# Tuning a helical minibinder against a TraR/DksA family regulator

This site mixes exposed hydrophobic side chains with acidic and basic ones. A binder must cover the nonpolar surface while leaving the nearby charges either paired or in water. The target is a TraR/DksA family transcriptional regulator from the Bacteroidota/Chlorobiota group, and the binder is a 79-residue helical protein. All structures and binding effects described here are computed, not measured.

Target sequence: MGSAELKHQIEEEIKRTEALVTEYKEMSQPVSPDDAIGRISRMDAINNKSVTEAALRQAENKLASLKSVISNIDSPDFGICVSCKQPIPIGRILIRPESQRCVNCAR

Starting binder: DDAADAIDELEKDMDKAFEAMEKKEPPEKIKEEMKATQKKMREVKEKLASSAGSSGGSAAMIIFEDKADLFTSVMKKVS

Predicted complex (target, then binder):
């Protein structure tokens, strides 16, 4: 897998994560009075707000981690587990960009 | 705790599929690992759904769905 292909995969995941952040921000907004046919559902929207805010925070953290990953893509220790010094698969890097450890060491 | 453990075990299965792809194993082997992981994803989804107590799902379900979508996207490059 070439370096350009790896960078492309990370850029694609950044775009996907940015779209999720945008979507979750829209979902976390108060329900508009103009959209509030069936006002009973406002309590459901309030209850779902804490879940949506958690999803937003998770997406924002992932986005920040992915940007850090791509900024270090040319580093000689990129994608190397800090504990066992073995390569971390790109799929894991994309799934858990905040982790500098492989799945076995991340315990 | 059980939700976090289930997601961690799923990630171990995902990692096996990722390693097979990185090592350029035969496509049949990679698809075998992918199908095993997909079965595990369905099992974890059901466990998380049955343990979620609120409408709209839990944060664990959202985290699971994001990881599952990403795994599928990464593995499509094999087929």
């Amino acid at each position: 897998m070439g370096s350009a292909e790896l960078k492309h995969q990370i850029e694609e995941e950044i775009k996907r994560t940015e779209a999720l952040v945008t979507e979750y921000k829209e979902m976390s907004q108060p329900v508009s009075p103009d959209d509030a046919i069936g006002r009973i559902s406002r309590m459901d929207a309030i209850n779902n707000k804490s879940v949506t805010e958690a999803a937003l925070r998770q997406a924002e953290n992932k986005l920040a981690s992915l940007k850090s990953v791509i900024s270090n893509i040319d580093s000689p220790d990129f994608g190397i587990c800090v504990s066992c010094k073995q390569p971390i698969p790109i799929g894991r890097i994309l799934i858990r960009p905040e982790s500098q450890r492989c799945v076995n060491c991340a315990r | 705790d059980d939700a976090a453990d289930a997601i961690d075990e799923l990630e171990k299965d995902m990692d096996k599929a990722f390693e097979a792809m990185e090592k350029k194993e035969p496509p049949e082997k990679i698809k075998e690992e992918m199908k095993a992981t997909q079965k595990k994803m369905r099992e974890v989804k059901e466990k998380l759904a049955s343990s979620a107590g609120s409408s709209g799902g839990s944060a664990a379900m959202i985290i699971f769905e994001d990881k599952a979508d990403l795994f599928t996207s990464v593995m499509k490059k094999v087929s």

In the starting model, binder helix 1 places D8 and E11 in salt bridges with target R96, D15 against target V103, and E22 against target P89. Its F18 lies among target P89, G91, R92 and I95. On binder helix 3, I62 and I63 meet target A55 and Q58, K67 hydrogen-bonds to the backbone of target I95, and L70 touches target E13, L94 and I95.

Each mutant is made from, and compared with, the best design so far, called the reference. Mutations always name binder residues.

## D15A

Binder D15, on helix 1, rests against target V103. Trimming it to alanine is predicted to be beneficial, and the mutant becomes the reference.

A15 now touches target G91. Binder M14, F18 and E19 gain contacts with target I95, L94 and P89, respectively, while a few others lapse. Removing a carboxylate from beside a valine plausibly lowers the cost of shedding water.

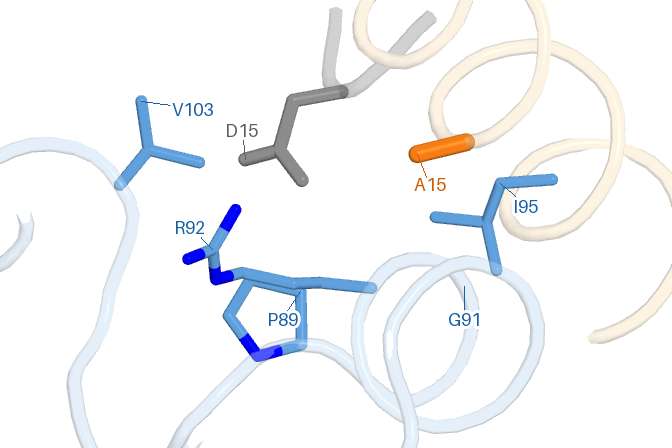
D15A near target G91, R92 and V103, with the old side chain in gray, the new one in orange and target residues in blue. Each close-up shows one of several predicted models, with close polar atoms joined by dashes; the description keeps to bonds found in a majority of the models.

## F18H + E19A + E22F + K67R

Binder F18 covers target G91, L94 and I95, E19 touches target P89, E22 meets target M1 and I90, and K67 bonds to the target I95 backbone. The predicted effect is strongly negative, and the reference stands.

The mutant cannot be placed reliably on the target. A more polar ring on the hydrophobic patch could be responsible, but so could the other mutations.

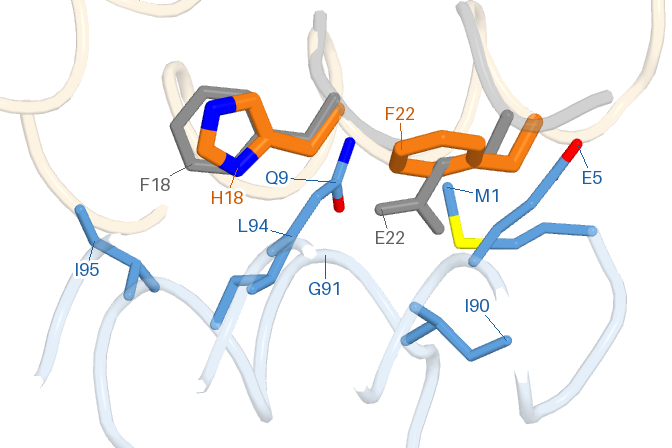
F18H and E22F, overlaid on the reference pose, with target M1, I90, L94 and I95.

## E19Y + E22L + K67L

Here the charged residues facing target P89 (binder E19), M1 and I90 (binder E22) and I95 (binder K67) become more hydrophobic. The combination is predicted to be highly deleterious and is discarded.

No dependable binding mode emerges. Leucine cannot supply lysine's side-chain hydrogen bond, although that loss is not isolated here.

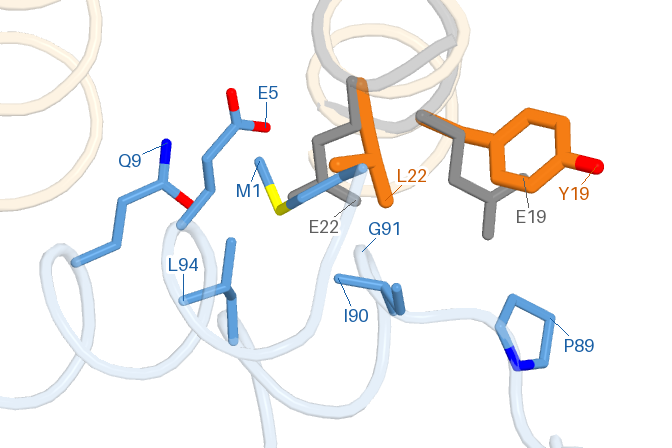
E22L and E19Y, superimposed on the reference pose, near target M1, P89 and I90.

## D66H

On helix 3, D66 forms a salt bridge with target K62 while sitting near the like charge of target E13. Histidine has a negative predicted effect, so aspartate stays.

The binder shifts, with H66 touching target L20 and hydrogen-bonding to target Y24. These contacts apparently do not repay the lost ion pair.

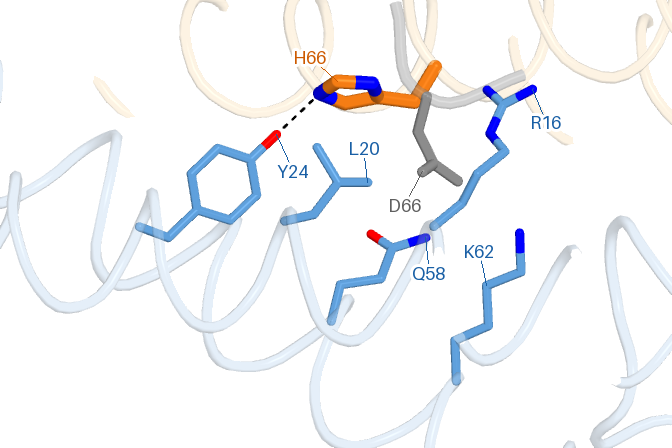
D66H among target L20, Y24 and K62.

## F18H + E22V + E65S

Binder F18 lies on target G91, L94 and I95, and E22 on target M1 and I90, while E65 has no consistent partner. This mutant is predicted to be strongly deleterious and is dropped.

Its placement is too uncertain for contacts to be read. Both mutants containing F18H fare badly, which suggests a preference for phenylalanine, but both also replace binder E22.

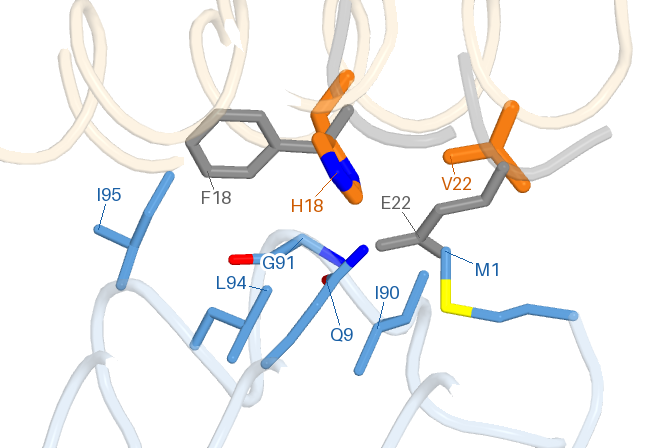
F18H and E22V beside target M1, I90, L94 and I95.

## E11K + L70M

Binder E11 touches target I95 and pairs with target R96, and L70 sits against target E13 and I95. A large negative effect is predicted, leaving the reference unchanged.

The model offers no trustworthy pose. Either the charge reversal in these surroundings or the longer, more flexible methionine might disturb the fit.

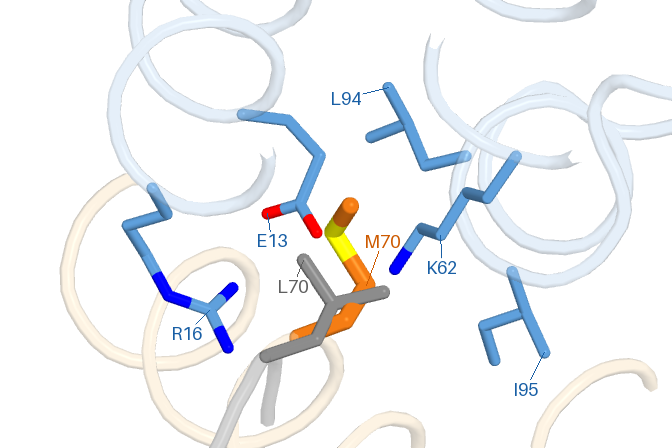
L70M with target E13, L94 and I95.

## I62V + K67R

On helix 3, I62 contacts target A55, and K67 both leans on target I95 and bonds to its backbone. The pair is predicted to be deleterious and is not kept.

V62 still reaches target A55. R67 touches target I95 but loses the hydrogen bond and lies near the positive charges of target K62 and R96. That makes arginine the likelier cause, though the smaller valine may contribute.

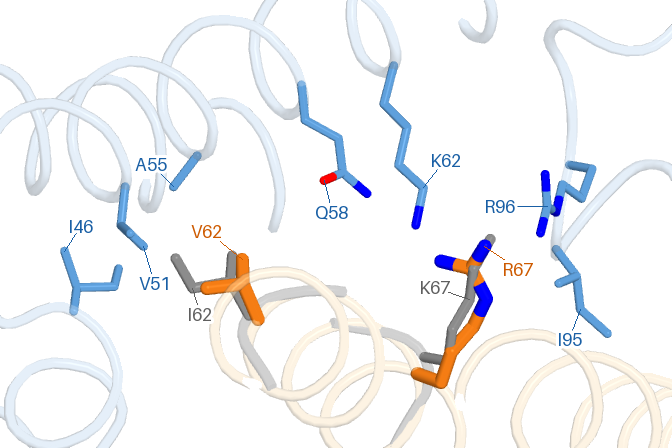
I62V and K67R with target A55, K62, I95 and R96.

## E11K + K12D + S55T

Binder E11 pairs with target R96, K12 only grazes target V103, and S55 makes no lasting contact. The predicted effect is positive, and all three mutations enter the reference.

D12 forms salt bridges with target R92 and R96, and binder D8 gains a backbone hydrogen bond with R96. K11 lies along target I95 and R96 despite the like charge. E11K thus appears in mutants with opposite outcomes. One reading is that the new acid at position 12 compensates for it, but L70M is also absent this time.

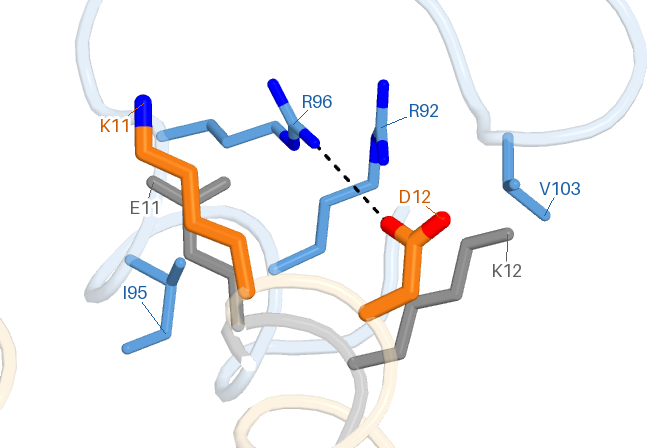
E11K and K12D facing target R92, I95, R96 and V103.

## A4F + S54T

Neither A4 on helix 1 nor S54 in a loop steadily touches the target. Changing them is predicted to be neutral, and the reference is retained.

Binder I63 picks up a contact with target Q58, but the new side chains find no partner, which probably explains the indifference.

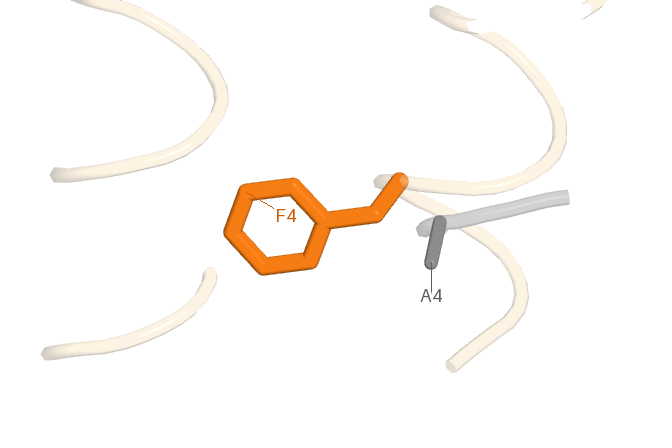
A4F, with no target residue near enough to draw.

## D8Q + A15Y + E19L + L70Y

Binder D8 pairs with target R96, A15 touches target R92, E19 brushes target P89, and L70 meets target E13, L94 and I95. Together the mutations are predicted to be severely deleterious, and none is kept.

There is no reliable complex to inspect. The tyrosines may crowd the interface and glutamine cannot form a salt bridge, but these effects cannot be separated.

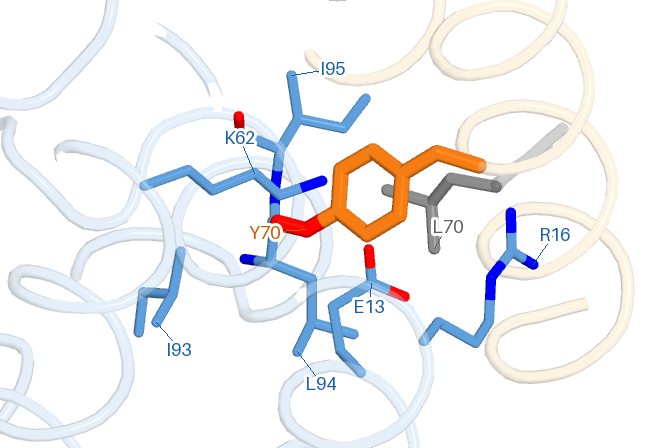
L70Y near target E13, L94 and I95.

## D8E + S54T + G56A + S73R

Of these binder residues, only D8 consistently engages the target, through a salt bridge and a backbone hydrogen bond with R96. The set is predicted to be beneficial and gives a new reference.

E8 preserves those interactions, while T54 and A56 stay unengaged. R73 extends from helix 3 to pair with target E13 and lie against the like-charged target R16. This added salt bridge is a plausible source of the gain, though R73 is not tested alone.

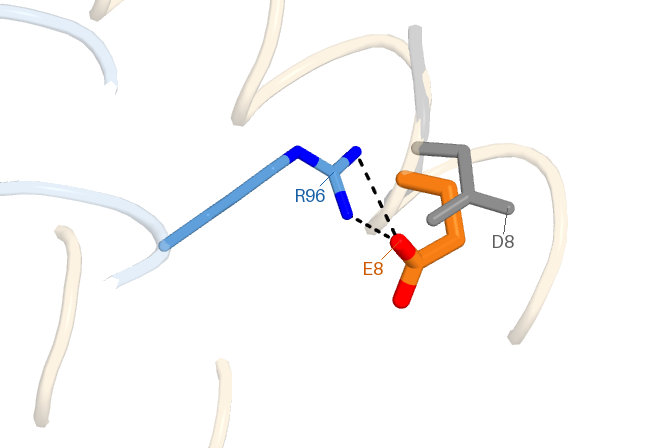
D8E next to target R96.

## K67L

Binder K67 donates a hydrogen bond to the backbone of target I95. With leucine the predicted effect is negative, so lysine remains.

L67 touches target I95 without bonding to it. The pose shifts, and binder M14 and F18 lose contact with target I95 and L94, respectively. Arginine also loses this bond, so lysine's particular reach and hydrogen-bond geometry seem to matter.

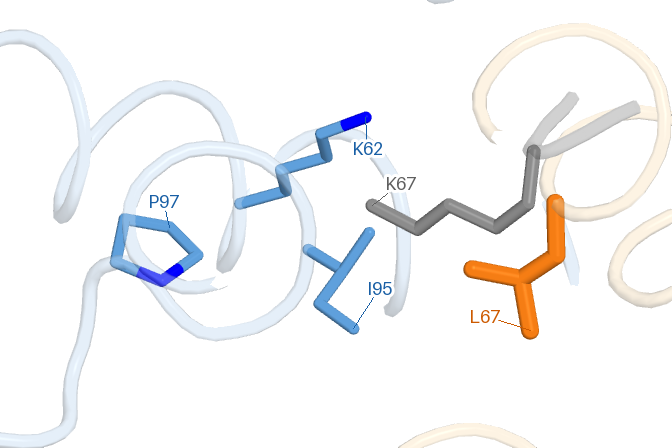
K67L with target K62, I95 and P97.

## I63L + K77E

On helix 3, I63 rests on target Q58 and K77 pairs with target E5. The prediction is neutral, and neither mutation is adopted.

L63 keeps the same partner. E77 faces a like charge in target E5 but hydrogen-bonds to target Q9, while binder D69 loses its salbridge with target R16. The gains and losses may cancel, or each may be small.

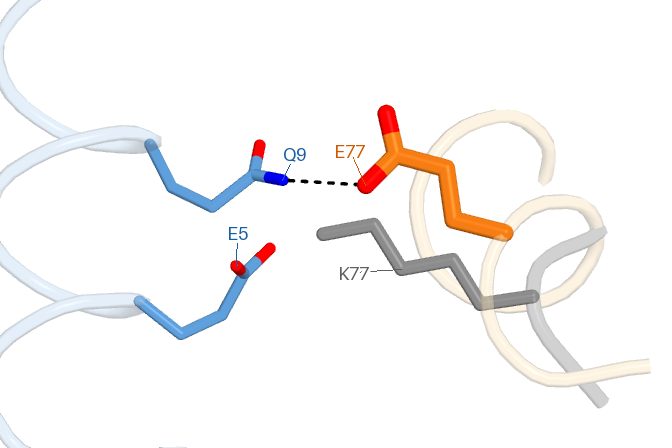
K77E beside target E5 and Q9.

## D69E + L70I

Binder D69 pairs with target R16, and L70 contacts target E13 and L94. A positive effect is predicted, and both mutations are carried forward.

E69 has no steady partner, whereas I70 adds target I95 to leucine's contacts. On helix 1, D12, A15 and K16 now meet target V103, as contacts with target P89, I90 and L94 are lost. The β-branched isoleucine may seat the helices better, although its share cannot be separated from that of D69E.

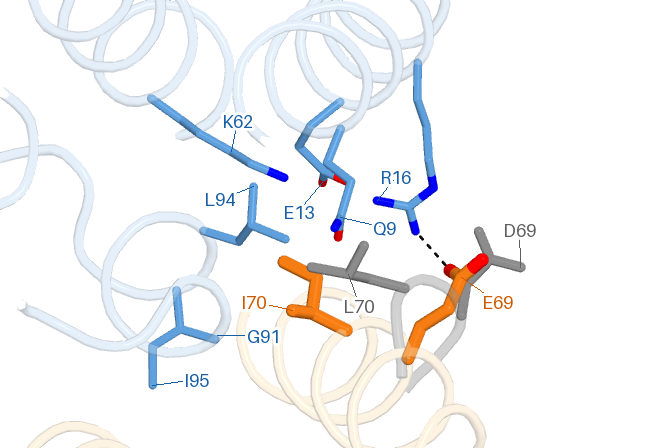
L70I and D69E with target E13, R16, L94 and I95.

## E19D + D66H

In this reference, E19 hydrogen-bonds to target N104 and D66 pairs with target K62. The double mutant is predicted to be strongly deleterious and is set aside.

Its binding mode is unresolved. D66H alone is already unfavorable in the models, and the shorter aspartate at position 19 may also fall short of its partner.

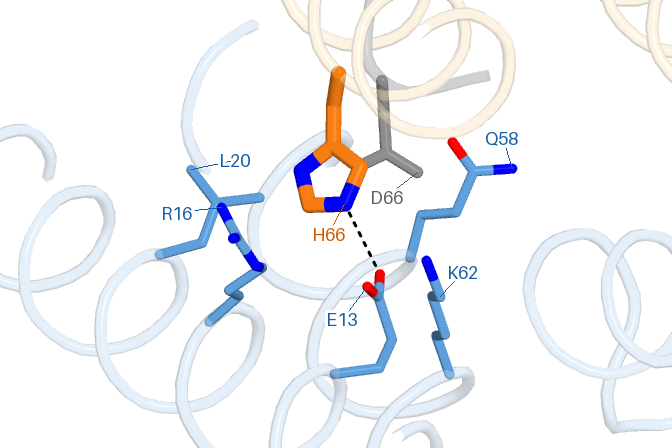
D66H near target E13, L20 and K62.

## I63M + V74Q

Binder I63 touches target Q58, and V74, farther along helix 3, touches target G91. The predicted effect is positive, making this mutant the reference.

M63 stays on target Q58, which gains a backbone hydrogen bond with binder A59. Q74 keeps the contact with target G91 and adds a hydrogen bond to target Q9. Adding polar bonds without giving up packing probably helps, and either mutation could be responsible.

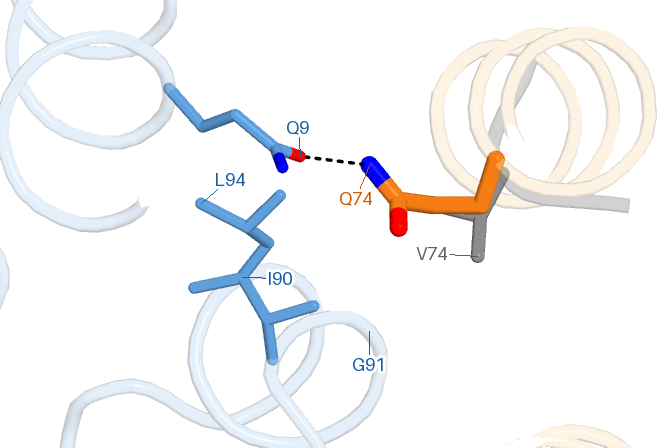
V74Q with target Q9, I90, G91 and L94.

## A4F

Binder A4, near the start of helix 1, has no regular contact with the target. Phenylalanine is predicted to be neutral, and alanine stays.

The ring only skims target Q58, presumably burying too little surface to matter.

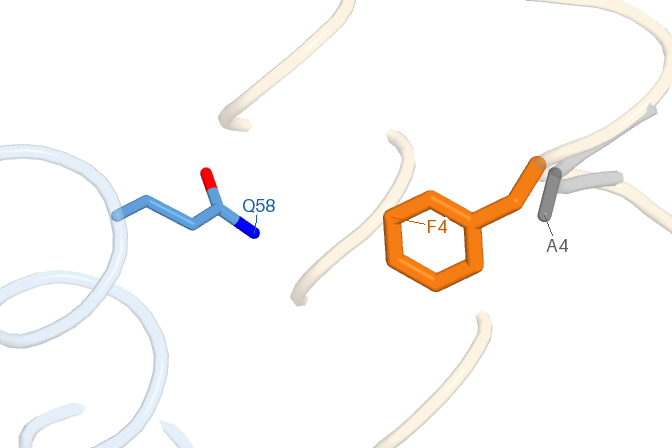
A4F and target Q58.

## A4F + D66H

Binder A4 has no partner, while D66 lies against target K62 in a salt bridge. The predicted effect is large and negative, so the reference holds.

F4 remains unengaged. H66 hydrogen-bonds to target E13 and K62 and touches target R16 and L20. The binder shifts, separating F18 from target I95, T55 from target S50, and S58 from target V51. Since A4F alone is neutral in this background, D66H is the likely cause: its new contacts seem to come at the expense of the wider interface.

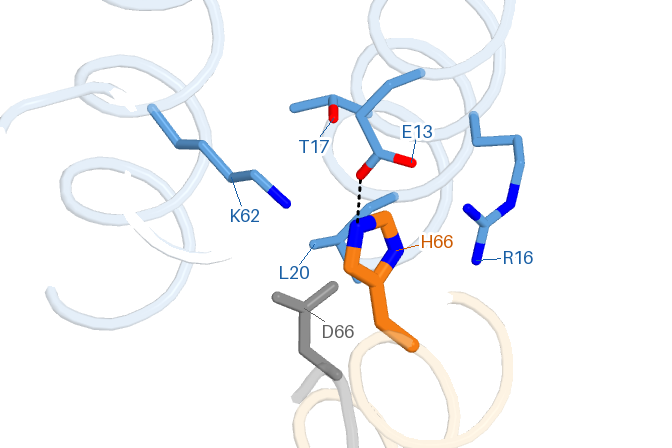
D66H among target E13, R16, L20 and K62.

## The resulting design

The best design is the reference established by I63M + V74Q, and its predicted binding is far better than that of the start. It carries D8E + E11K + K12D + D15A + S54T + S55T + G56A + I63M + D69E + L70I + S73R + V74Q.

Final binder: DDAADAIEELKDDMAKAFEAMEKKEPPEKIKEEMKATQKKMREVKEKLASSAGTTAGSAAMIMFEDKAEIFTRQMKKVS

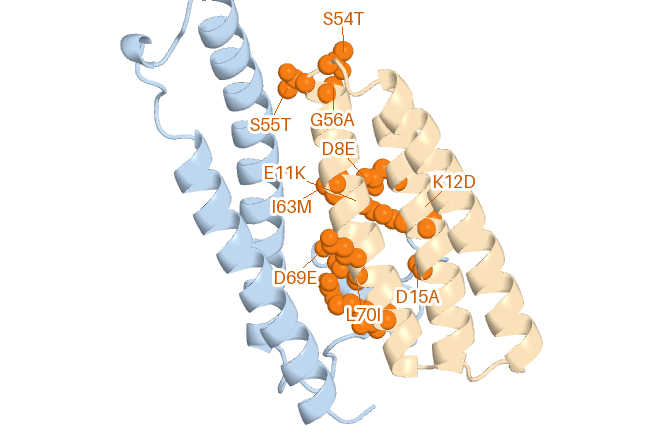
The whole final complex, with the target in pale blue, the binder in pale orange and side chains that differ from the start as orange spheres.

## What this target wants from a binder

On binder helix 1, the predictions favor an acid at position 8 facing target R96 and another at 12 facing target R92 and R96, a setting in which lysine at 11 is tolerated. They favor a small nonpolar residue at 15, beside target V103. Every reference keeps phenylalanine at 18, over target G91 and I95.

On binder helix 3, the clearest preferences are aspartate at 66, paired with target K62, and lysine at 67, bonded to the target I95 backbone. With support only from combined mutations, the models also favor isoleucine at 70 against target L94 and I95, arginine at 73 toward target E13, methionine at 63 on target Q58, and glutamine at 74 toward target Q9.

The predictions argue against histidine at binder position 66 and against replacements at 67 that lose the backbone bond. Histidine at 18, tyrosine at 15 or 70, methionine at 70 and hydrophobic residues at 19 or 22 deserve caution, since they appear only in strongly deleterious combinations. Extra bulk at a peripheral position such as 4 brings no predicted gain.